Substitutions in a minibinder against YdgT

The target is the transcription modulator YdgT: MTALDYLLKFRKVNNLDSLEKLYDHLNYSLTDDNDIINMYRAADHRRAELVSGGRLYDMGRVPKSVWRYVM

The starting minibinder is: SKLQRLAKALLKKLDKIKKRANKKEKKWISWKQSNIKKKAKVGNVEKFINMLNVLVLHAKEVIEIMGHSKHETKIVNEVISALEEVIAELKQ

In silico complex, binder last:
């Protein structure tokens, strides 16, 4: 699955608590290295969207100022 | 085996880094440890090295994109160094 595929899955939840539960489940269950890195990329992207009040950004288009609040 | 010994040492080193980490950083490191445990159990050296390379790649992306505090950067760099050390030892 691509990072966009995982982002679309994460966009079905609308708060950080639900996102982290879905992330925890996927991180436990996934075994393919490419799926894992793409899932990590999408989870970070979705965290950025949710800390921006739910604003949607295209993959790779999150402003650097927003990333500061994700980690 | 060499893989099992290095995986155990790596997990222990990551536990020490976690002691200096905040709550978010601890959770982030714990997910790396979960992946390491899972792949060490498989016992395939090539797949273990590949997983460590994925973890290094993601950790470098975290520094570049997200983690800009001095503390966060230090913690993530310590994790990267621990992973790269094991990669190097497995490739000897």
């Amino acid at each position: 699955m691509t990072a966009l595929d995982y982002l679309l899955k994460f966009r079905k939840v609308n708060n950080l608590d639900s996102l982290e539960k879905l992330y925890d489940h996927l991180n436990y269950s996934l075994t393919d290295d490419n799926d894992i890195i793409n899932m990590y990329r999408a989870a970070d992207h979705r965290r950025a969207e949710l800390v921006s009040g739910g604003r949607l950004y295209d993959m790779g288009r999150v402003p650097k100022s927003v990333w500061r609040y994700v980690m | 085996s060499k893989l099992q010994r290095l995986a155990k040492a790596l997990l222990k080193k990551l536990d020490k880094i976690k002691k200096r980490a905040n709550k978010k950083e601890k959770k982030w490191i714990s997910w790396k440890q979960s992946n390491i445990k899972k792949k060490a159990k498989v016992g395939n050296v090539e797949k273990f090295i590949n997983m460590l390379n994925v973890l290094v790649l993601h950790a470098k992306e975290v520094i570049e994109i997200m983690g800009h505090s001095k503390h966060e950067t230090k913690i993530v760099n310590e994790v990267i160094s621990a992973l790269e050390e094991v990669i190097a030892e497995l490739k000897q």

All structures and binding effects here are computed estimates that await experimental testing.

1. The first variant combines K27R and K38A, and is predicted to destabilize binding. In binder helix 2, Lys27 only grazes target Glu20, while Lys38 hydrogen-bonds to the backbone of target Tyr28. An alanine side chain cannot make that bond, which may explain the loss, but the variant has no reliable pose and neither substitution is isolated. The starting design remains the incumbent, meaning the best so far.

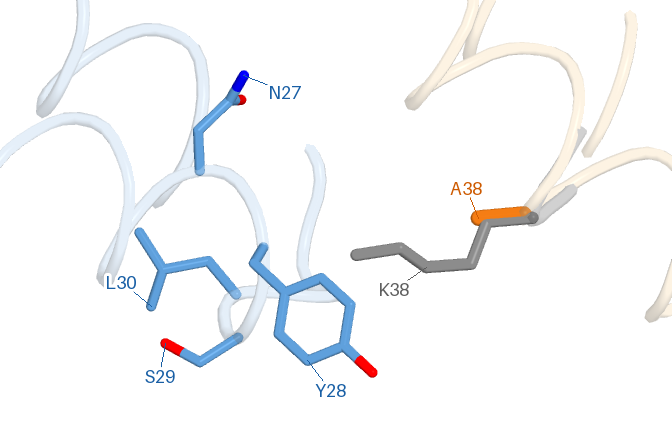
K38A, overlaid on the earlier pose, with the old side chain gray, the new one orange, and target Asn27, Tyr28, Ser29 and Leu30 blue. These views use one predicted model apiece and draw its polar contacts as dashes; the text goes by what most predictions agree on, which may be fewer bonds.

2. For W31F with M66S, the computed verdict is neutral. In the incumbent, Trp31 rests against target Tyr23, and Met66 in helix 3 against target Asp44 and Trp67. Both replacements are smaller, but their placement is too uncertain to explain why they seem tolerated. Neither is kept.

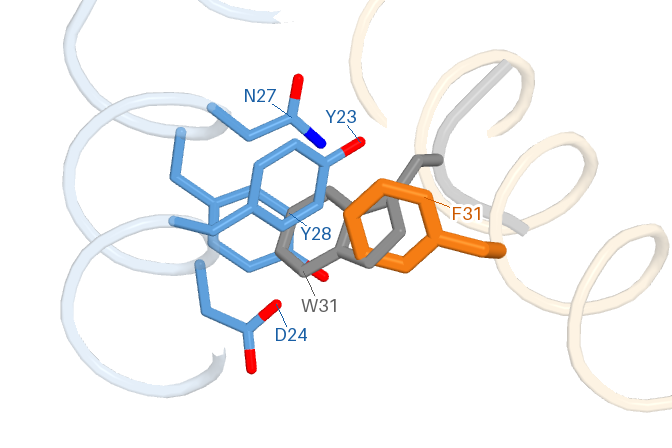
W31F beside target Tyr23, Asp24, Asn27 and Tyr28.

3. K24Y with W31A probably impairs binding, according to the prediction. The incumbent's Lys24, in helix 2, lies against target Met71, and its Trp31 against target Tyr23. Stripping away the large indole ring could cost packing, although the tyrosine may also be responsible, and no dependable pose settles the matter. The incumbent stays.

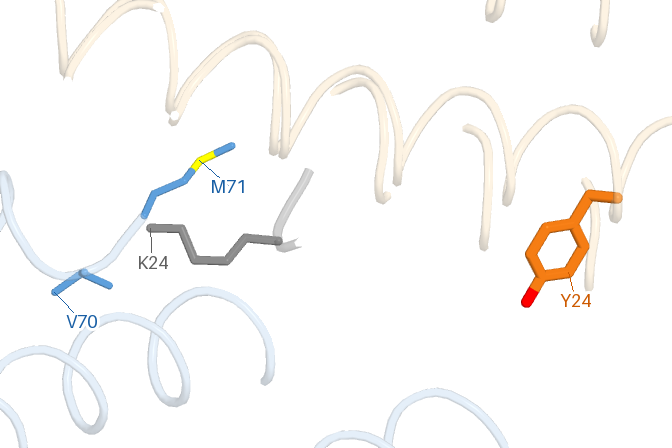
K24Y, overlaid on the earlier pose, near target Val70 and Met71.

4. E61H is predicted to leave complex formation about unchanged. Glu61 in binder helix 3 forms a salt bridge with target Arg41, whereas histidine only brushes target Arg41 and Asp44. The contacts do not explain why losing the bridge costs so little here. Glu61 is retained.

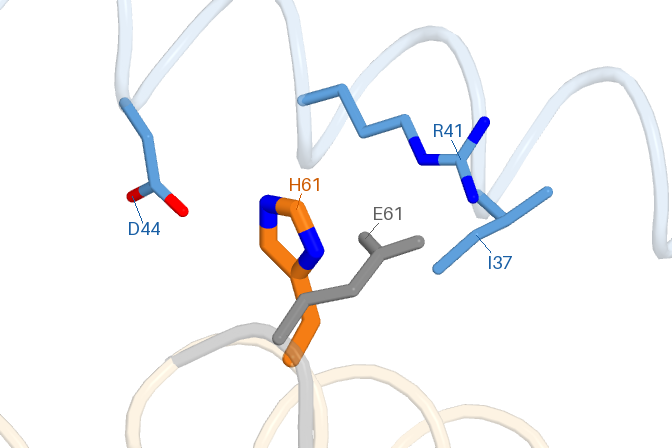
E61H with target Ile37, Arg41 and Asp44.

5. For S34V, modelled binding strength is far higher than for the incumbent. Ser34 in binder helix 2 has no lasting target contact, but valine packs against target Tyr28, and binder Trp31 gains a backbone hydrogen bond to target Asn27. A nonpolar side chain presumably covers the aromatic ring better than a small hydroxyl group does. This variant becomes the incumbent.

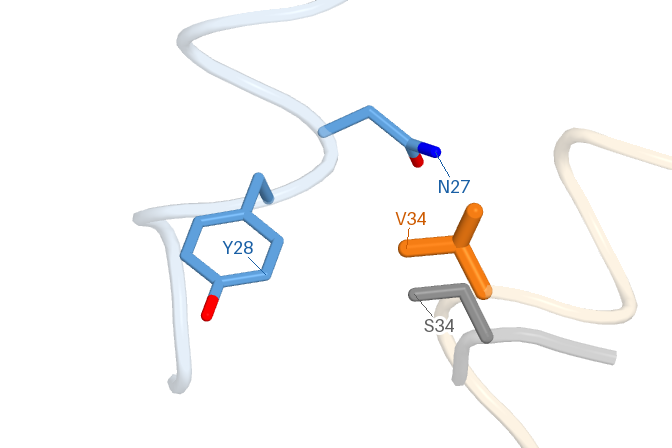
S34V beside target Asn27 and Tyr28.

6. The next variant carries E25D and E61R, and is predicted to destabilize binding severely. Binder Glu25, in helix 2, scarcely reaches target Met71, while binder Glu61 pairs with target Arg41. Arginine would bring like charges together, a plausible penalty, though the pose is uncertain and the aspartate may contribute. Both are dropped.

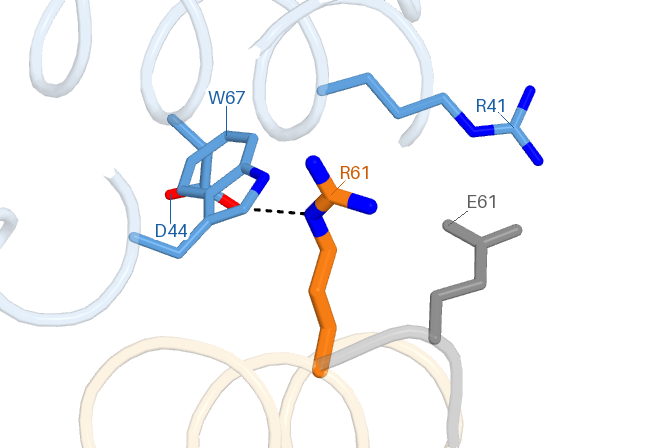
E61R with target Arg41, Asp44 and Trp67.

7. For N35E with M66Q, the computed verdict is a large loss. Asn35 in binder helix 2 hydrogen-bonds to target Asn27 and Tyr40, and binder Met66 sits against target Asp44, Trp67 and Val70. Glutamate lacks asparagine's side-chain hydrogen-bond donor, and glutamine is more polar than methionine. Either could hurt, but the variant cannot be placed reliably. The incumbent stands.

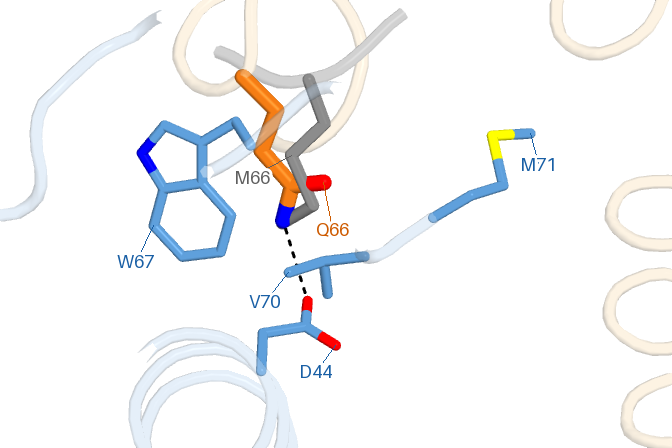
M66Q among target Asp44, Trp67, Val70 and Met71.

8. E61M is expected to impair binding. The binder's methionine lies along target Arg41 without the salt bridge. Binder Trp31 also shifts from target Glu20 and Arg47 toward Asp24, Asn27 and Tyr28, losing its backbone bond to Asn27. Since histidine is tolerated in variant 4, the missing bridge may not be the whole cause, and this shift may matter too. Glu61 stays.

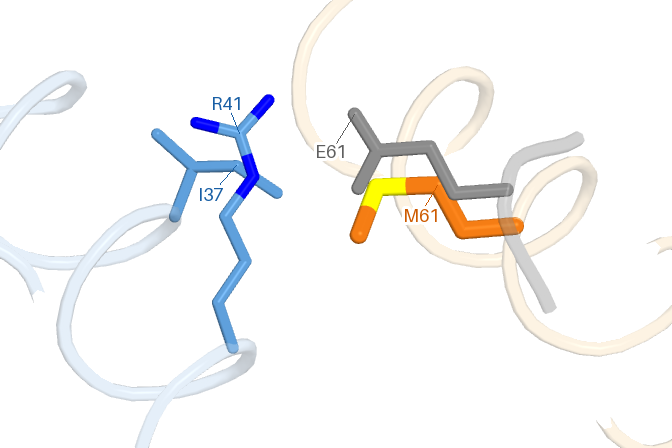
E61M beside target Ile37 and Arg41.

9. K27R with H58M strongly disfavors complex formation in the prediction. Binder Lys27 has only a marginal contact, but His58 in helix 3 packs against target Ile37 and Tyr40 and hydrogen-bonds to Asp44. Methionine cannot readily fill that double role. However, the pose is unresolved, and K27R also appears in the unfavorable first variant, so blame cannot be assigned. Neither is kept.

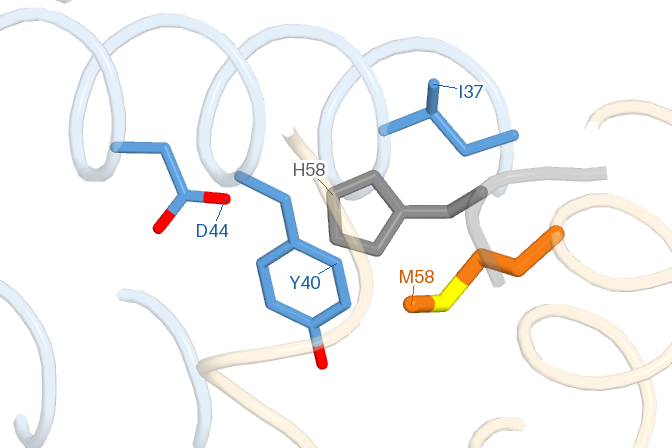
H58M with target Ile37, Tyr40 and Asp44.

10. For M51L, predicted binding strength is higher than for the incumbent. Met51 in binder helix 3 hardly meets target Asp33, whereas Leu51 packs against it and makes a backbone hydrogen bond to it. The branched, less flexible leucine may seat this part of the helix more closely. M51L is carried forward.

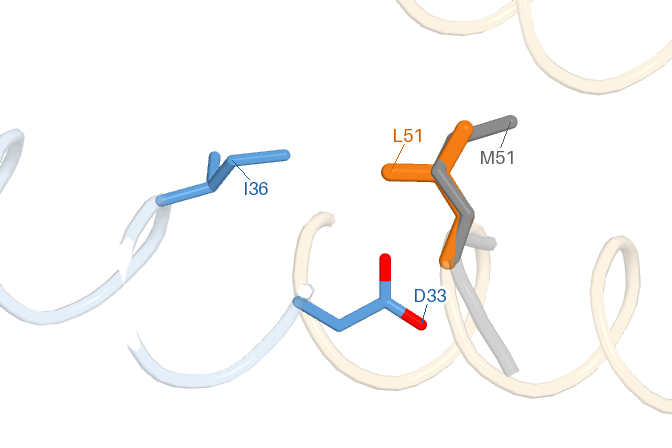
M51L beside target Asp33 and Ile36.

11. The substitution V76R, in binder helix 4, is predicted to be neutral for binding. Valine and arginine both merely skim target Met71, suggesting a peripheral position. Binder His68 loses its hydrogen bond to the backbone of target Val70, with no evident net cost. The incumbent is unchanged.

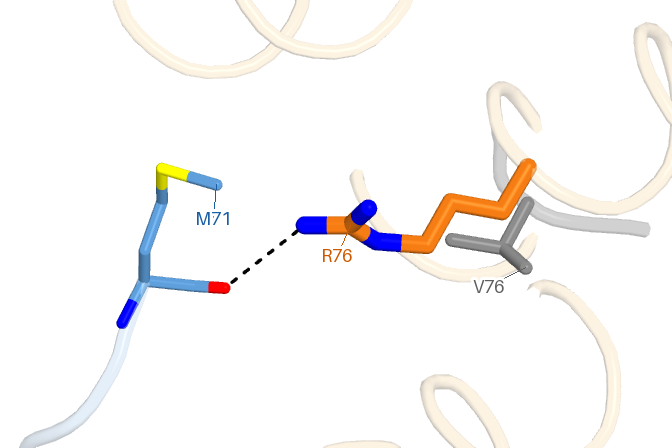
V76R near target Met71.

12. For K38I, the computed verdict is a large loss. Binder Lys38 donates hydrogen bonds to the backbone of target Tyr28 and Leu30. Isoleucine offers only packing against Tyr28, and the bond from binder His68 to target Val70 also disappears. Carbonyls exposed at the end of a target helix probably favor a positively charged donor, a reading consistent with variant 1. Lys38 stays.

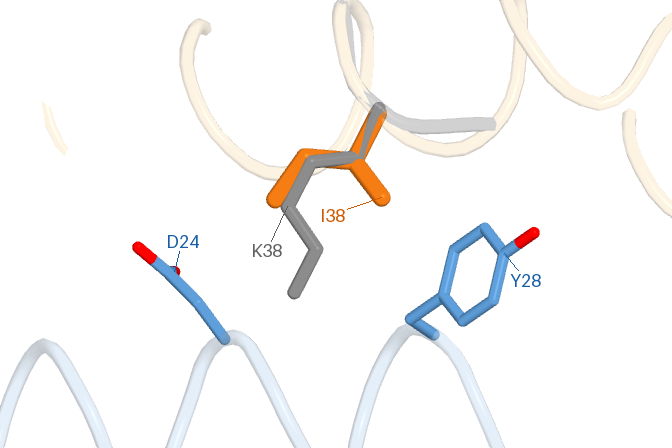
K38I, with the old binder overlaid on the new pose, near target Asp24 and Tyr28.

13. N50R with L51M is expected to impair binding greatly. Binder position 50 makes little contact with target Asp33 before or after, while Met51 keeps the packing on Asp33 but loses the backbone bond. Helix 2 rearranges too: binder Val34 leaves target Tyr28, although binder Lys27 gains a salt bridge to target Asp24. Undoing variant 10 plausibly explains part of the loss, but the arginine's share is unknown. Both are discarded.

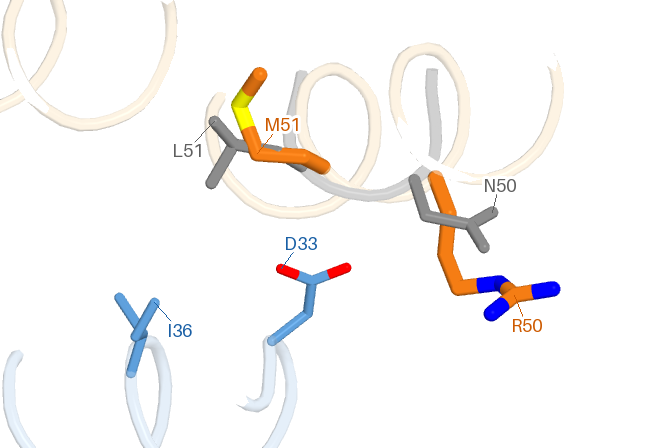
N50R and L51M beside target Asp33 and Ile36.

14. H68L with E72S is predicted to favor complex formation. At binder loop position 68, a hydrogen bond to the backbone of target Val70 gives way to leucine packing against target Met71. In binder helix 4, Ser72 gives up glutamate's faint contact with that methionine. Nonpolar cover for Met71 is a reasonable explanation, though the substitutions are not separated. Both enter the incumbent.

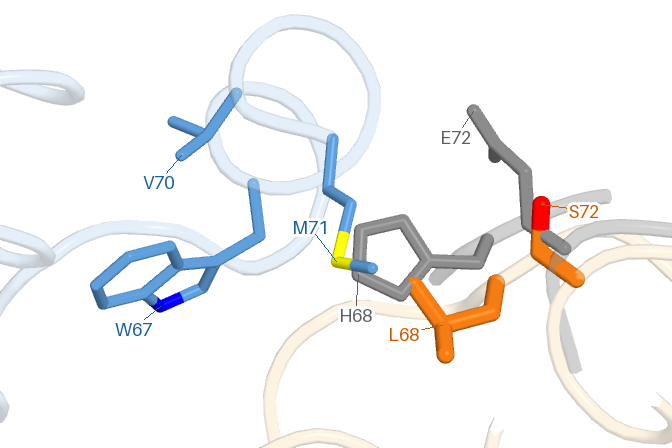
H68L and E72S with target Trp67, Val70 and Met71.

15. For W28F with K32Y, modelled binding strength is higher than for the incumbent. Both positions in binder helix 2 keep their partners, Phe28 against target Met71 and Tyr32 against target Tyr40. Binder Trp31 gains a backbone hydrogen bond to target Tyr40 while losing target Glu20 and Asp24, and binder Lys38 now also bonds to the backbone of target Asn27. The new rings may fit better, but neither can be credited alone. Both are kept.

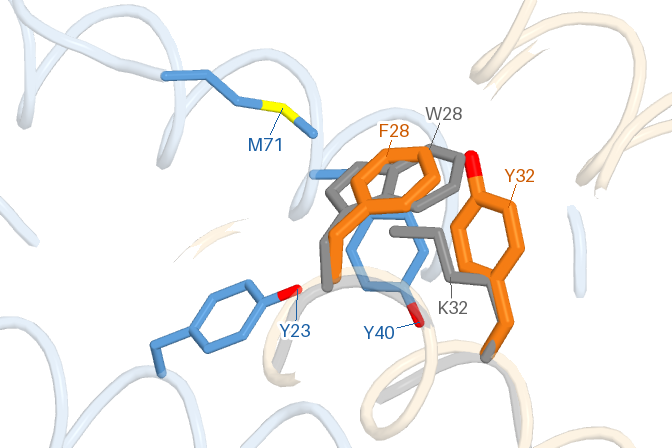
W28F and K32Y with target Tyr23, Tyr40 and Met71.

16. The substitution V62K, in binder helix 3, is predicted to destabilize binding severely. Valine only lightly touches target Asp44 and Met71, whereas lysine forms a salt bridge with the first and packs against the second. These added contacts do not explain the loss. Perhaps burying a long, charged side chain costs more than the bridge repays. Val62 stays.

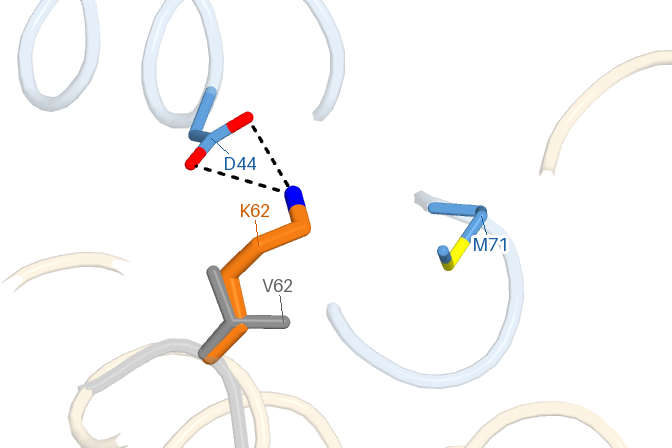
V62K beside target Asp44 and Met71.

17. For I65M with M66S, the computed verdict is a large loss. In binder helix 3, Met65 preserves isoleucine's contact with target Trp67, but Ser66 touches target Lys64 in place of Asp44, Trp67 and Val70. Lost packing could matter, yet M66S is part of a neutral pair in variant 2, so the cost may depend on I65M or on the surrounding design. The incumbent stands.

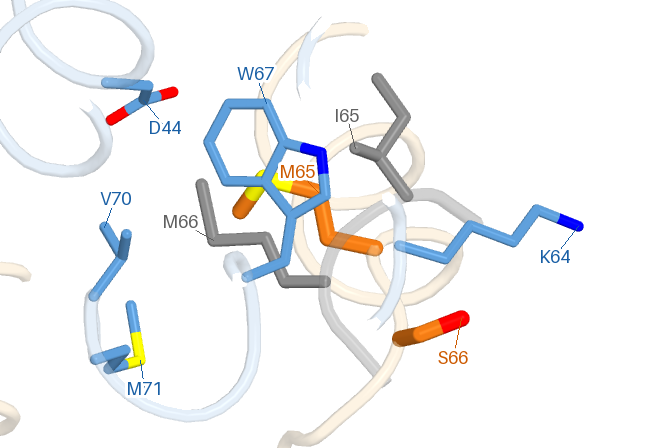
I65M and M66S among target Asp44, Lys64, Trp67, Val70 and Met71.

The best design carries W28F, K32Y, S34V, M51L, H68L and E72S. It has a confidently modelled interface and is predicted to bind far better than the start: SKLQRLAKALLKKLDKIKKRANKKEKKFISWYQVNIKKKAKVGNVEKFINLLNVLVLHAKEVIEIMGLSKHSTKIVNEVISALEEVIAELKQ

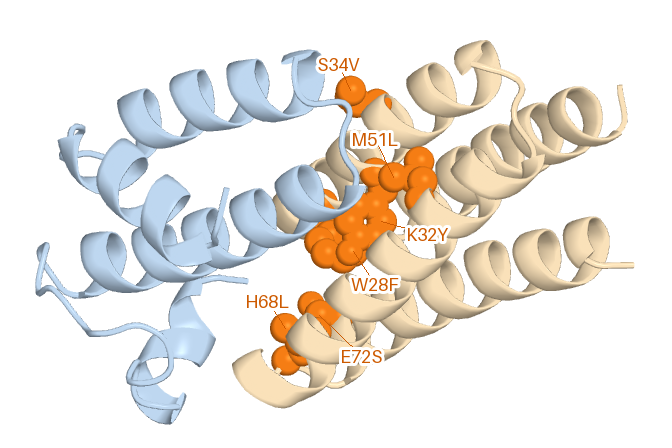
The final complex, with the target pale blue, the binder pale orange, and side chains that differ from the start as orange spheres.

The predictions favor a binder that engages YdgT mainly through helices 2 and 3, covering its aromatic and nonpolar side chains. That means a compact hydrophobic residue at binder position 34 against target Tyr28, and aromatic rings at 31 and 32 against target Tyr23 and Tyr40. Binder Phe28 and Leu68 cover target Met71, while binder Ile65 and Met66 cover target Trp67. Of these positions, only 34 is tested alone.

The favored polar contacts are specific: binder Lys38 with the target backbone around Tyr28, binder Asn35 with target Asn27 and Tyr40, and binder His58 with target Asp44. Leucine suits binder position 51, opposite target Asp33, and glutamate suits 61, opposite target Arg41, though histidine seems tolerated there. The predictions argue against isoleucine at 38, methionine at 51 or 61, and lysine at 62, even though that lysine adds a salt bridge.